User: Which surface of the target does this antibody Fv cover? The target is a tail assembly chaperone from Lactobacillaceae.

Target: MLKLDLRNKDGKVEHFQETFVPALKLIEGLKLTPENFPDLDESDWMEKNAEFMASCFEDKSVTKQRILDGVAAWDFNKVFNTFNQQLFGIDPKKVAASESAEKKH

Starting design: VH: EVQLVQSGAEVKKPGSSVKVSCKASGYFFTFFPIHWVRQAPGQGLEWIGYIEQLLGDKKYAQKFQGRVTLTSDKSTSTAYMELSSLRSEDTAVYYCARLKSGKHRRLVWGQGTTVTVSS VL: DIQMTQSPSSLSASVGDRVTITCRASEHIGKSLSWYQQKPGKVPKLLIYNADKLDEGVPSRFSGSGSGTDFTLTISSLQPEDVATYYCQHNDYKLLTFGQGTRLEIK

Co-folded model of the target and the binder:
């Protein structure tokens, strides 16, 4: 299950989730490496990853721009890491802990 | 901008272990492998291995296989290198390094951690 | 596994001399080769990337050439500040292979 919390224009936190993500997204995520995209600079990487995150949601309101606007700058690494833990299922203990991700109001 | 900040110098006895930390600032620690390289006094740069943080994929240079363990903690953006069964020949400056994204393939280096192995 | 072999391992030259350092890869690497300069107590600094492209801020007296297995770093007119150890490096994203280094000194 994917969960993503995004702040909207009114300052309220909207909660998005996906209960089914195609296995194709695992392949796409594993290929999203600097080795495969050597010409991208660091800001391009932020946008590329936001685009990939959005692509994992069937809800079309979850867009690259929505993610970039809705995640605080200082939280982006944490949100990105939580997303990848959810997508790849890397740590059952951390996955269980991260399912209760903090909500801001 | 990526910066790599390493833990401080260590003095160790033969047969012991050392664990060096490397904290990354900036974005996307998870996708960028951290490489470890050492340099003994008056010697060249010697690659130890890498760790990729997303899935924990790692590779060690054959010389270090069985003595080195690379780990990372995504929540703190920190990579670790542990070298066991230390010998005097392991006296060196230990660096972490990461490729900066872009066509230049520039390495971003940590400041280095001096490990001295003596009785 | 690719080995990088530099030659010479050390050399002394006078200010103003043309200096040439070579690097040989044990297999074809195209132009995936970088040259680094390291001064004592400092981390290595990139000089040349993609075999022949000068990094920003690097003096134009430095140049690189080669492709495949044989590569050359040239300093057209040696300056006192060029005293350093020079490394060639093959860029595989998951393997960093360095040459053994060339120590350059002023006579």
């Amino acid at each position: 299950m994917l969960k993503l919390d995004l702040r909207n224009k009114d300052g309220k936190v909207e909660h998005f989730q996906e209960t089914f993500v195609p296995a194709l997204k695992l392949i796409e995520g594993l290929k999203l490496t600097p080795e495969n995209f050597p010409d991208l600079d660091e800001s391009d990487w932020m946008e590329k990853n936001a685009e990939f995150m959005a692509s994992c949601f069937e809800d079309k309101s979850v867009t690259k721009q929505r993610i970039l606007d809705g995640v605080a700058a200082w939280d982006f690494n944490k949100v990105f890491n939580t997303f990848n833990q959810q997508l790849f299922g890397i740590d059952p203990k951390k996955v269980a802990a991260s399912e209760s991700a903090e909500k801001k109001h | 901008e990526v910066q790599l900040v390493q833990s401080g110098a260590e003095v160790k006895k033969p047969g012991s272990s050392v664990k060096v930390s490397c904290k990354a600032s900036g974005y996307f620690f998870t996708f960028f492998p951290i490489h470890w390289v050492r340099q003994a006094p008056g010697q060249g740069l010697e690659w130890i291995g890498y760790i990729e943080q997303l899935l924990g994929d790692k590779k060690y240079a054959q010389k270090f296989q069985g003595r080195v363990t690379l780990t990372s903690d995504k929540s703190t953006s920190t990579a670790y290198m542990e070298l066991s069964s230390l010998r005097s020949e392991d006296t060196a400056v230990y660096y972490c390094a990461r490729l900066k994204s872009g066509k230049h393939r520039r390495l971003v280096w940590g400041q280095g951690t001096t490990v001295t192995v003596s009785s | 596994d690719i080995q990088m072999t530099q030659s010479p391992s050390s050399l002394s030259a006078s200010v103003g001399d043309r200096v040439t350092i070579t690097c040989r890869a044990s297999e074809h690497i195209g132009k995936s080769l970088s040259w680094y300069q390291q001064k004592p107590g400092k981390v290595p600094k990139l000089l040349i990337y993609n075999a022949d492209k000068l990094d920003e801020g690097v003096p134009s007296r430095f140049s690189g050439s080669g492709s495949g297995t044989d590569f050359t770093l040239t300093i057209s007119s040696l300056q006192p500040e060029d005293v350093a150890t020079y490394y060639c490096q093959h860029n595989d994203y998951k393997l960093l292979t360095f040459g053994q280094g060339t120590r350059l000194e002023i006579k």

Expert: It covers helical residues including L30, E42, W45, N49, F80 and F88, along with loop residues P34, E35, P38 and L40. Numbering is sequential along each chain. Antibody residues are marked heavy or light, and the rest are the target's. All structures and binding outcomes here are computed, and none comes from an assay.

User: In CDR-H1, heavy F28 lies against W45, M46 and F76. In CDR-H3, heavy G102 makes backbone hydrogen bonds with P38 and L40. What does heavy F28→L/G102→S do?

Expert: The pair is predicted to be harmful, so the starting design stays. The mutant has no reliable placement on the target. The loop may need glycine's flexibility, but either mutation could be responsible.

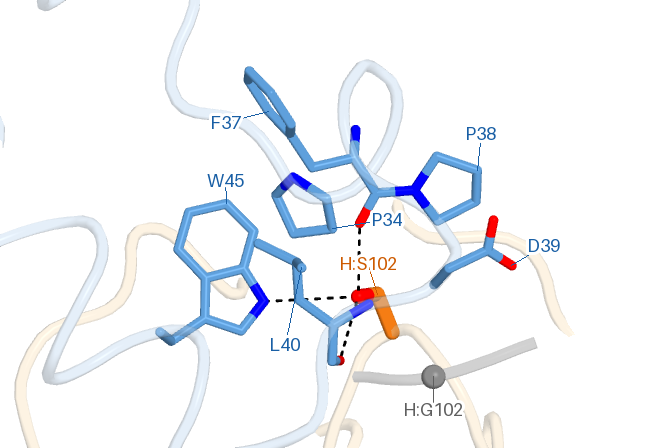
Heavy G102→S near target P34, P38 and L40, with the old side chain gray, the new one orange and the target blue. These views use one predicted model apiece and draw its polar contacts as dashes; only those that persist from model to model count as bonds in the text.

User: What about heavy F28→P/R105→L? Heavy R105, in CDR-H3, only grazes P38.

Expert: This is predicted to be harmful and is dropped. Again the binding position is uncertain. Proline might distort CDR-H1, though its effect cannot be separated from losing the arginine.

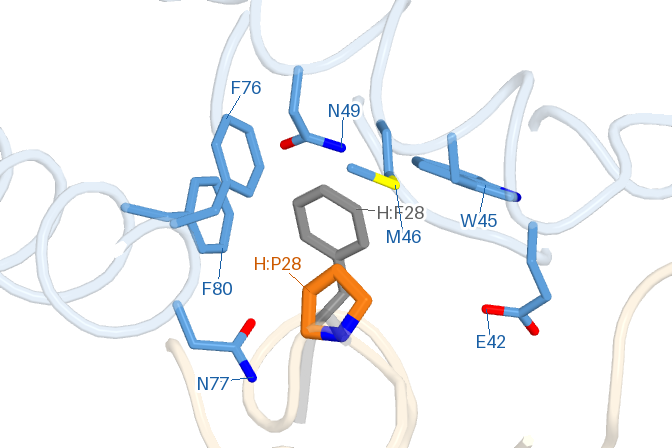
Heavy F28→P, laid onto the earlier pose, near target W45, M46 and F76.

User: Heavy F31, in CDR-H1, rests on N49 and F80. How does heavy F31→Q fare?

Expert: It is predicted to be very helpful, and this mutant becomes the best design so far. Glutamine lies against W45 and hydrogen-bonds to N49, while heavy S101 gains a hydrogen bond to W45. The amide probably gives N49 a polar partner that a phenyl ring cannot.

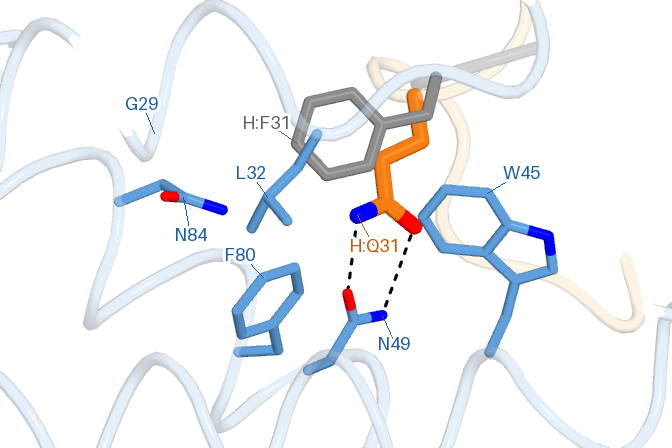
Heavy F31→Q among target W45, N49 and F80.

User: Its neighbor, heavy F32, sits against P34 and W45. And heavy F32→A?

Expert: That is predicted to be very harmful and is discarded. Alanine makes no lasting contact, and heavy S101 loses its hydrogen bond to the L40 backbone. The ring likely fills a space that a methyl group leaves empty.

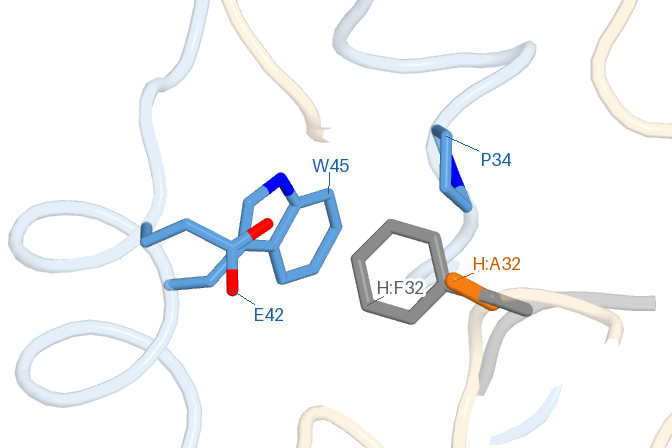
Heavy F32→A beside target P34, E42 and W45.

User: In CDR-L3, light Y93 covers P34 and E35. What happens with light Y93→K?

Expert: Lysine is predicted to be harmful, so tyrosine stays. The new side chain leaves P34 and only brushes E35. Its opposite charge apparently cannot make up for losing a flat ring against proline.

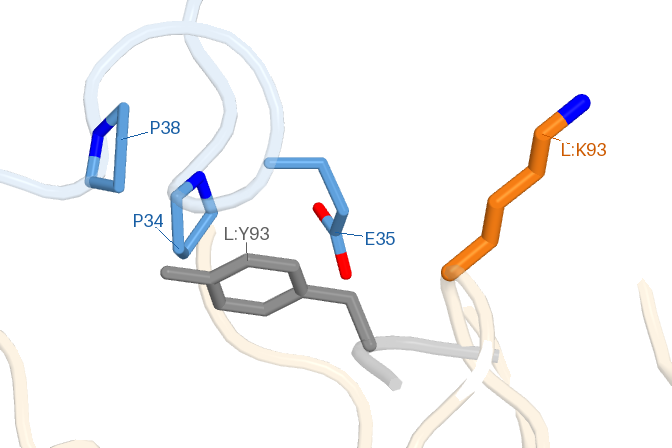
Light Y93→K near target P34, E35 and P38.

User: And light Y93→W, at that same contact?

Expert: Tryptophan is predicted to be helpful and joins heavy Q31 in the best design so far. It touches the same P34 and E35, and its broader ring may cover them more fully.

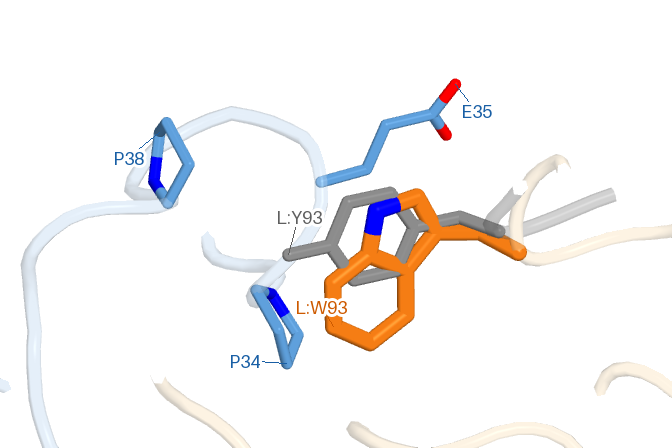
Light Y93→W near target P34, E35 and P38.

User: Heavy L55, in CDR-H2, now leans on L30. What comes of heavy L55→K?

Expert: The mutation is predicted to be very harmful here and is not kept. Lysine still reaches L30, but the antibody shifts and heavy S101 loses its hydrogen bond to W45. The cost may come from that shift more than from the local contact.

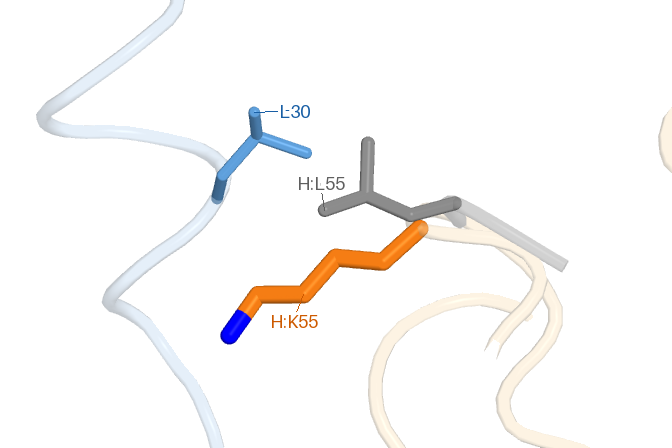
Heavy L55→K at target L30, with the old binder laid onto the new pose.

User: Heavy F28 now lies on F80, N81 and N84, and heavy K100, in CDR-H3, on E42. How about heavy F28→Y/K100→E?

Expert: Together they are predicted to be harmless but bring no clear gain, so neither is kept. Tyrosine contacts W45, M46, F76, N77 and F80 and hydrogen-bonds to the M46 backbone. Glutamate hardly meets E42, as expected of like charges. A gain and a loss may be cancelling.

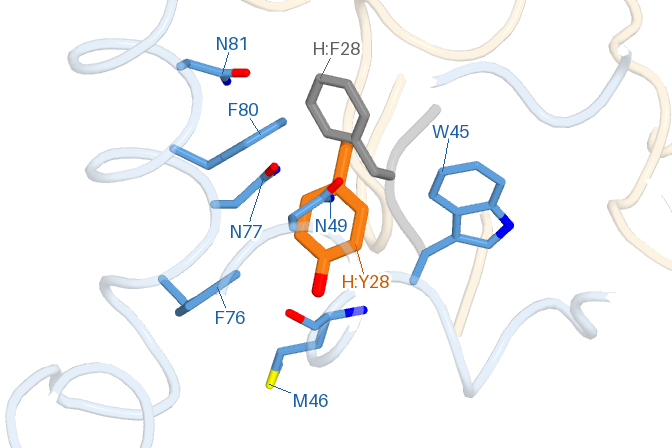
Heavy F28→Y near target W45, M46, F76, N77 and F80.

User: Back at the ring touching P34 and W45, what does heavy F32→Y do?

Expert: Adding the hydroxyl is predicted to be very harmful, and phenylalanine stays. Tyrosine keeps P34 and hydrogen-bonds to W45, but heavy S101 loses its bonds to W45 and E42. The hydroxyl may crowd CDR-H3 out of place.

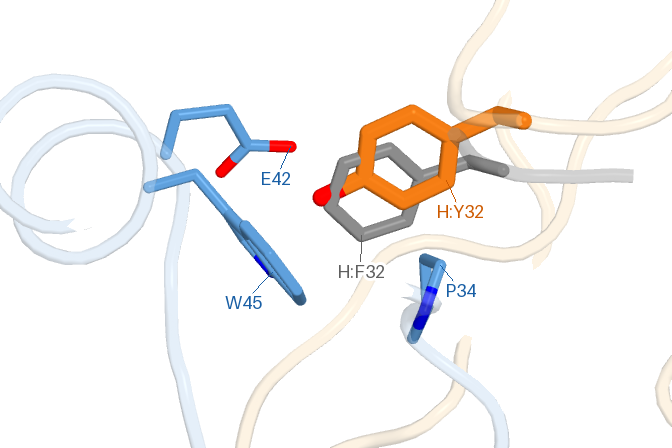
Heavy F32→Y beside target P34, E42 and W45.

User: And heavy F32→L?

Expert: Leucine is also predicted to be very harmful and is set aside. It touches P34 but misses W45, the antibody moves, and heavy Q31 comes off W45 too. Taken with alanine and tyrosine, this suggests a site that needs phenylalanine's particular shape.

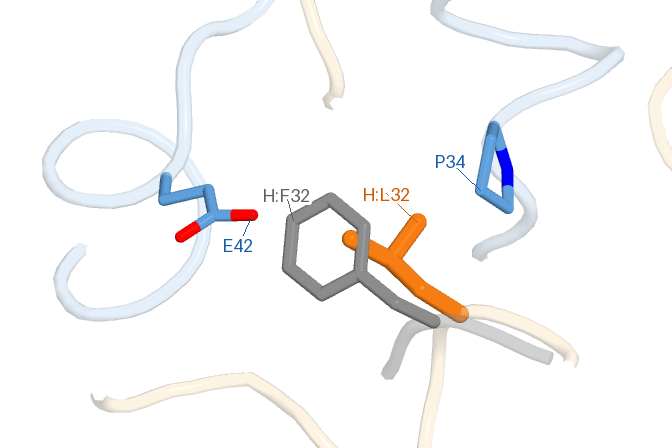
Heavy F32→L near target P34 and E42, with the old binder laid onto the new pose.

User: Light W93 lies over P34 and E35. What is the outcome of light W93→N?

Expert: It is predicted to be very harmful, so tryptophan remains. Asparagine keeps only E35, and heavy S101 loses its bond to the L40 backbone. As with lysine, uncovering P34 is the likely cost.

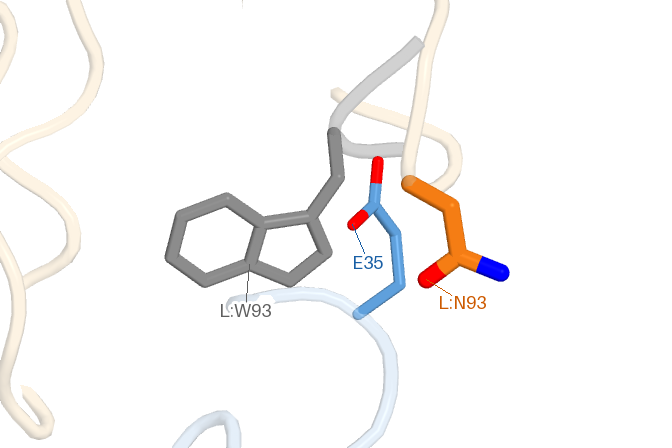
Light W93→N near target E35, with the old binder laid onto the new pose.

User: How does heavy F28→I do, replacing the ring on F80, N81 and N84?

Expert: The swap is predicted to be harmless, with no real gain, and the best design so far is unchanged. Isoleucine settles against N77 and F80, so a branched hydrophobic side chain seems able to stand in for the ring.

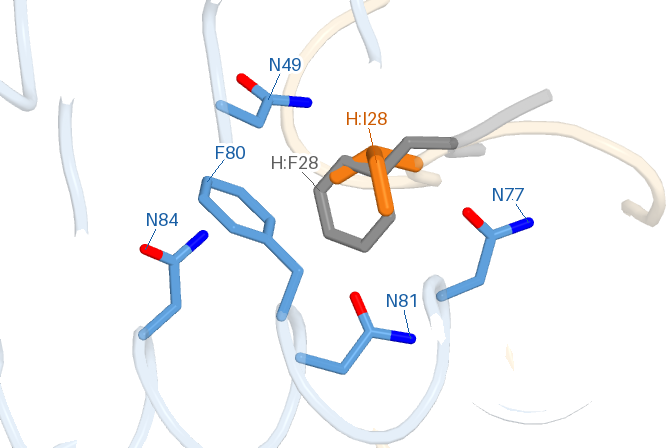
Heavy F28→I near target N77, F80, N81 and N84.

User: Light K94, in CDR-L3, scarcely reaches E35. What about heavy F28→I/light K94→R?

Expert: This combination is predicted to be helpful, and both mutations enter the best design so far. Isoleucine again meets N77 and F80, while arginine forms a salt bridge with E35. Since isoleucine alone changes little, the gain probably comes from arginine, whose guanidinium group pairs well with a carboxylate.

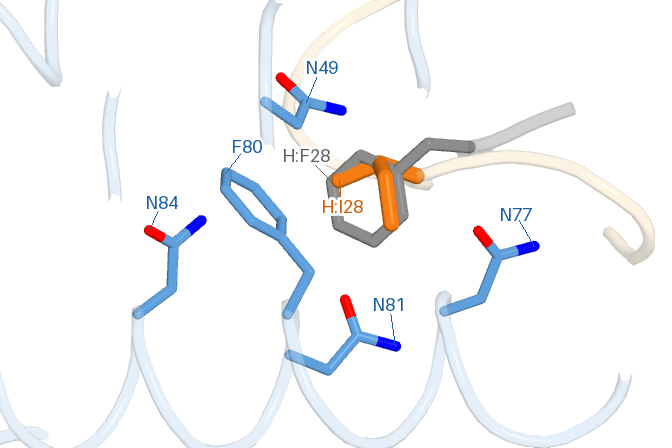
Heavy F28→I, one mutation of the pair, near target N77, F80, N81 and N84.

User: Heavy S101, in CDR-H3, touches P34 and hydrogen-bonds to W45, E42 and the L40 backbone. What does heavy S101→A do?

Expert: Alanine is predicted to be harmless, but with no advantage it is not adopted. It contacts P34 and E42 and keeps the backbone hydrogen bond to E42. The hydroxyl's bonds therefore seem dispensable, and their loss in other mutants may just signal a displaced loop.

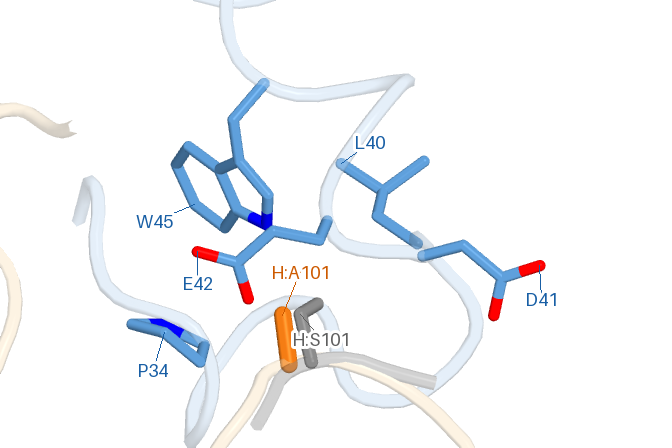
Heavy S101→A among target P34, L40, E42 and W45.

User: Heavy L55 still rests on L30. How does heavy L55→K fare in the current design?

Expert: This time it is predicted to be harmless, though no better, and leucine stays. Lysine touches L30, and heavy T30 gains a hydrogen bond to N84. Its effect seems to depend on the surrounding design, and the local contact does not explain the difference.

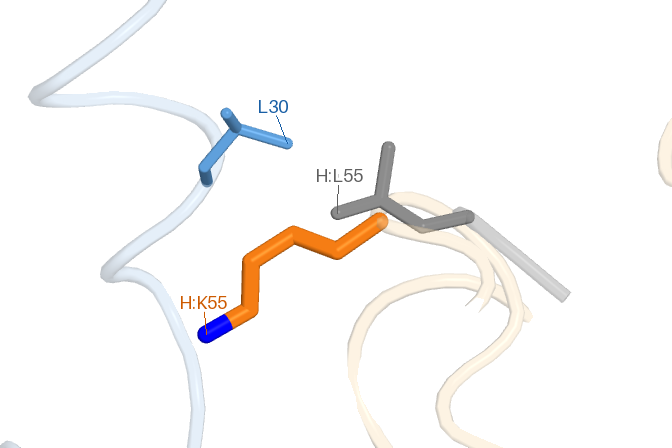
Heavy L55→K beside target L30.

User: Heavy T30, in CDR-H1, makes only a faint contact with N84. And heavy T30→I?

Expert: It is predicted to be very harmful, so threonine is retained. Isoleucine presses against F80, N81 and N84, while heavy S101 leaves P34. Despite the added contact, a bulkier nonpolar group may suit those asparagines poorly.

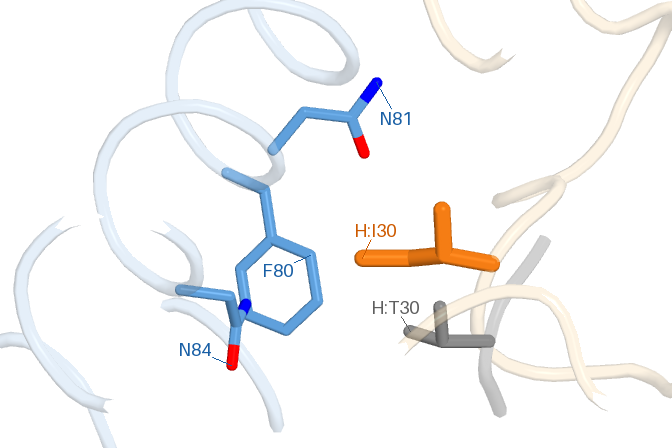
Heavy T30→I near target F80, N81 and N84.

User: Heavy R98, in CDR-H3, forms a salt bridge with E42. What happens with heavy R98→I?

Expert: The change is predicted to be very harmful and is rejected. The mutant has no dependable binding position. The salt bridge probably anchors the antibody, although arginine may also support the loop's shape.

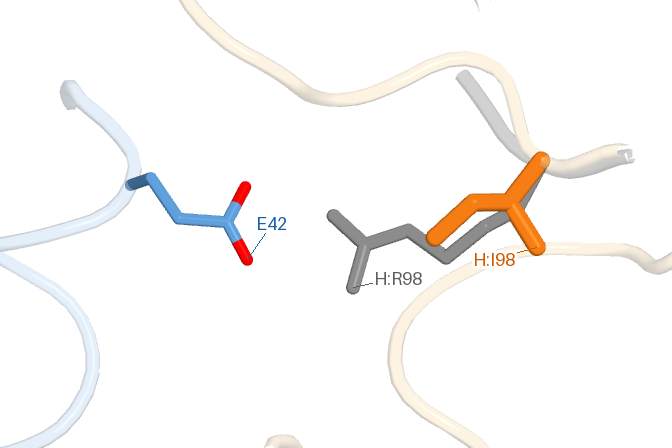
Heavy R98→I, laid onto the earlier pose, near target E42.

User: Which design is best overall, and what does this target want from a binder?

Expert: The best carries heavy F28→I/F31→Q and light Y93→W/K94→R. It is predicted to bind far better than the starting design, with a confidently modelled interface.

Final design: VH: EVQLVQSGAEVKKPGSSVKVSCKASGYIFTQFPIHWVRQAPGQGLEWIGYIEQLLGDKKYAQKFQGRVTLTSDKSTSTAYMELSSLRSEDTAVYYCARLKSGKHRRLVWGQGTTVTVSS VL: DIQMTQSPSSLSASVGDRVTITCRASEHIGKSLSWYQQKPGKVPKLLIYNADKLDEGVPSRFSGSGSGTDFTLTISSLQPEDVATYYCQHNDWRLLTFGQGTRLEIK

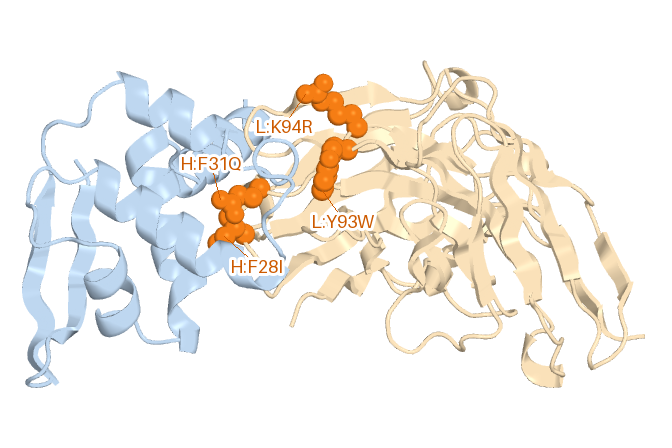
The final complex, with the target pale blue, the binder pale orange and side chains that differ from the start as orange spheres.

The predictions favor rings against P34: phenylalanine at heavy 32, which also meets W45, and a large aromatic at light 93, preferably tryptophan. They favor glutamine at heavy 31 to partner N49, and arginines at heavy 98 and probably light 94 to pair with E42 and E35.

Heavy 28 accepts phenylalanine or isoleucine against F80, and heavy 101 accepts serine or alanine. Leucines at heavy 54 and 55 cover F88 and L30, with leucine a safer choice than lysine at heavy 55. Heavy G102 bonds to the L40 backbone and is sensible to keep, though it is never mutated alone.

The predictions argue against shrinking heavy F32 or giving it a hydroxyl, replacing the light 93 ring with lysine or asparagine, putting isoleucine at heavy 30, and giving up the salt bridge to E42.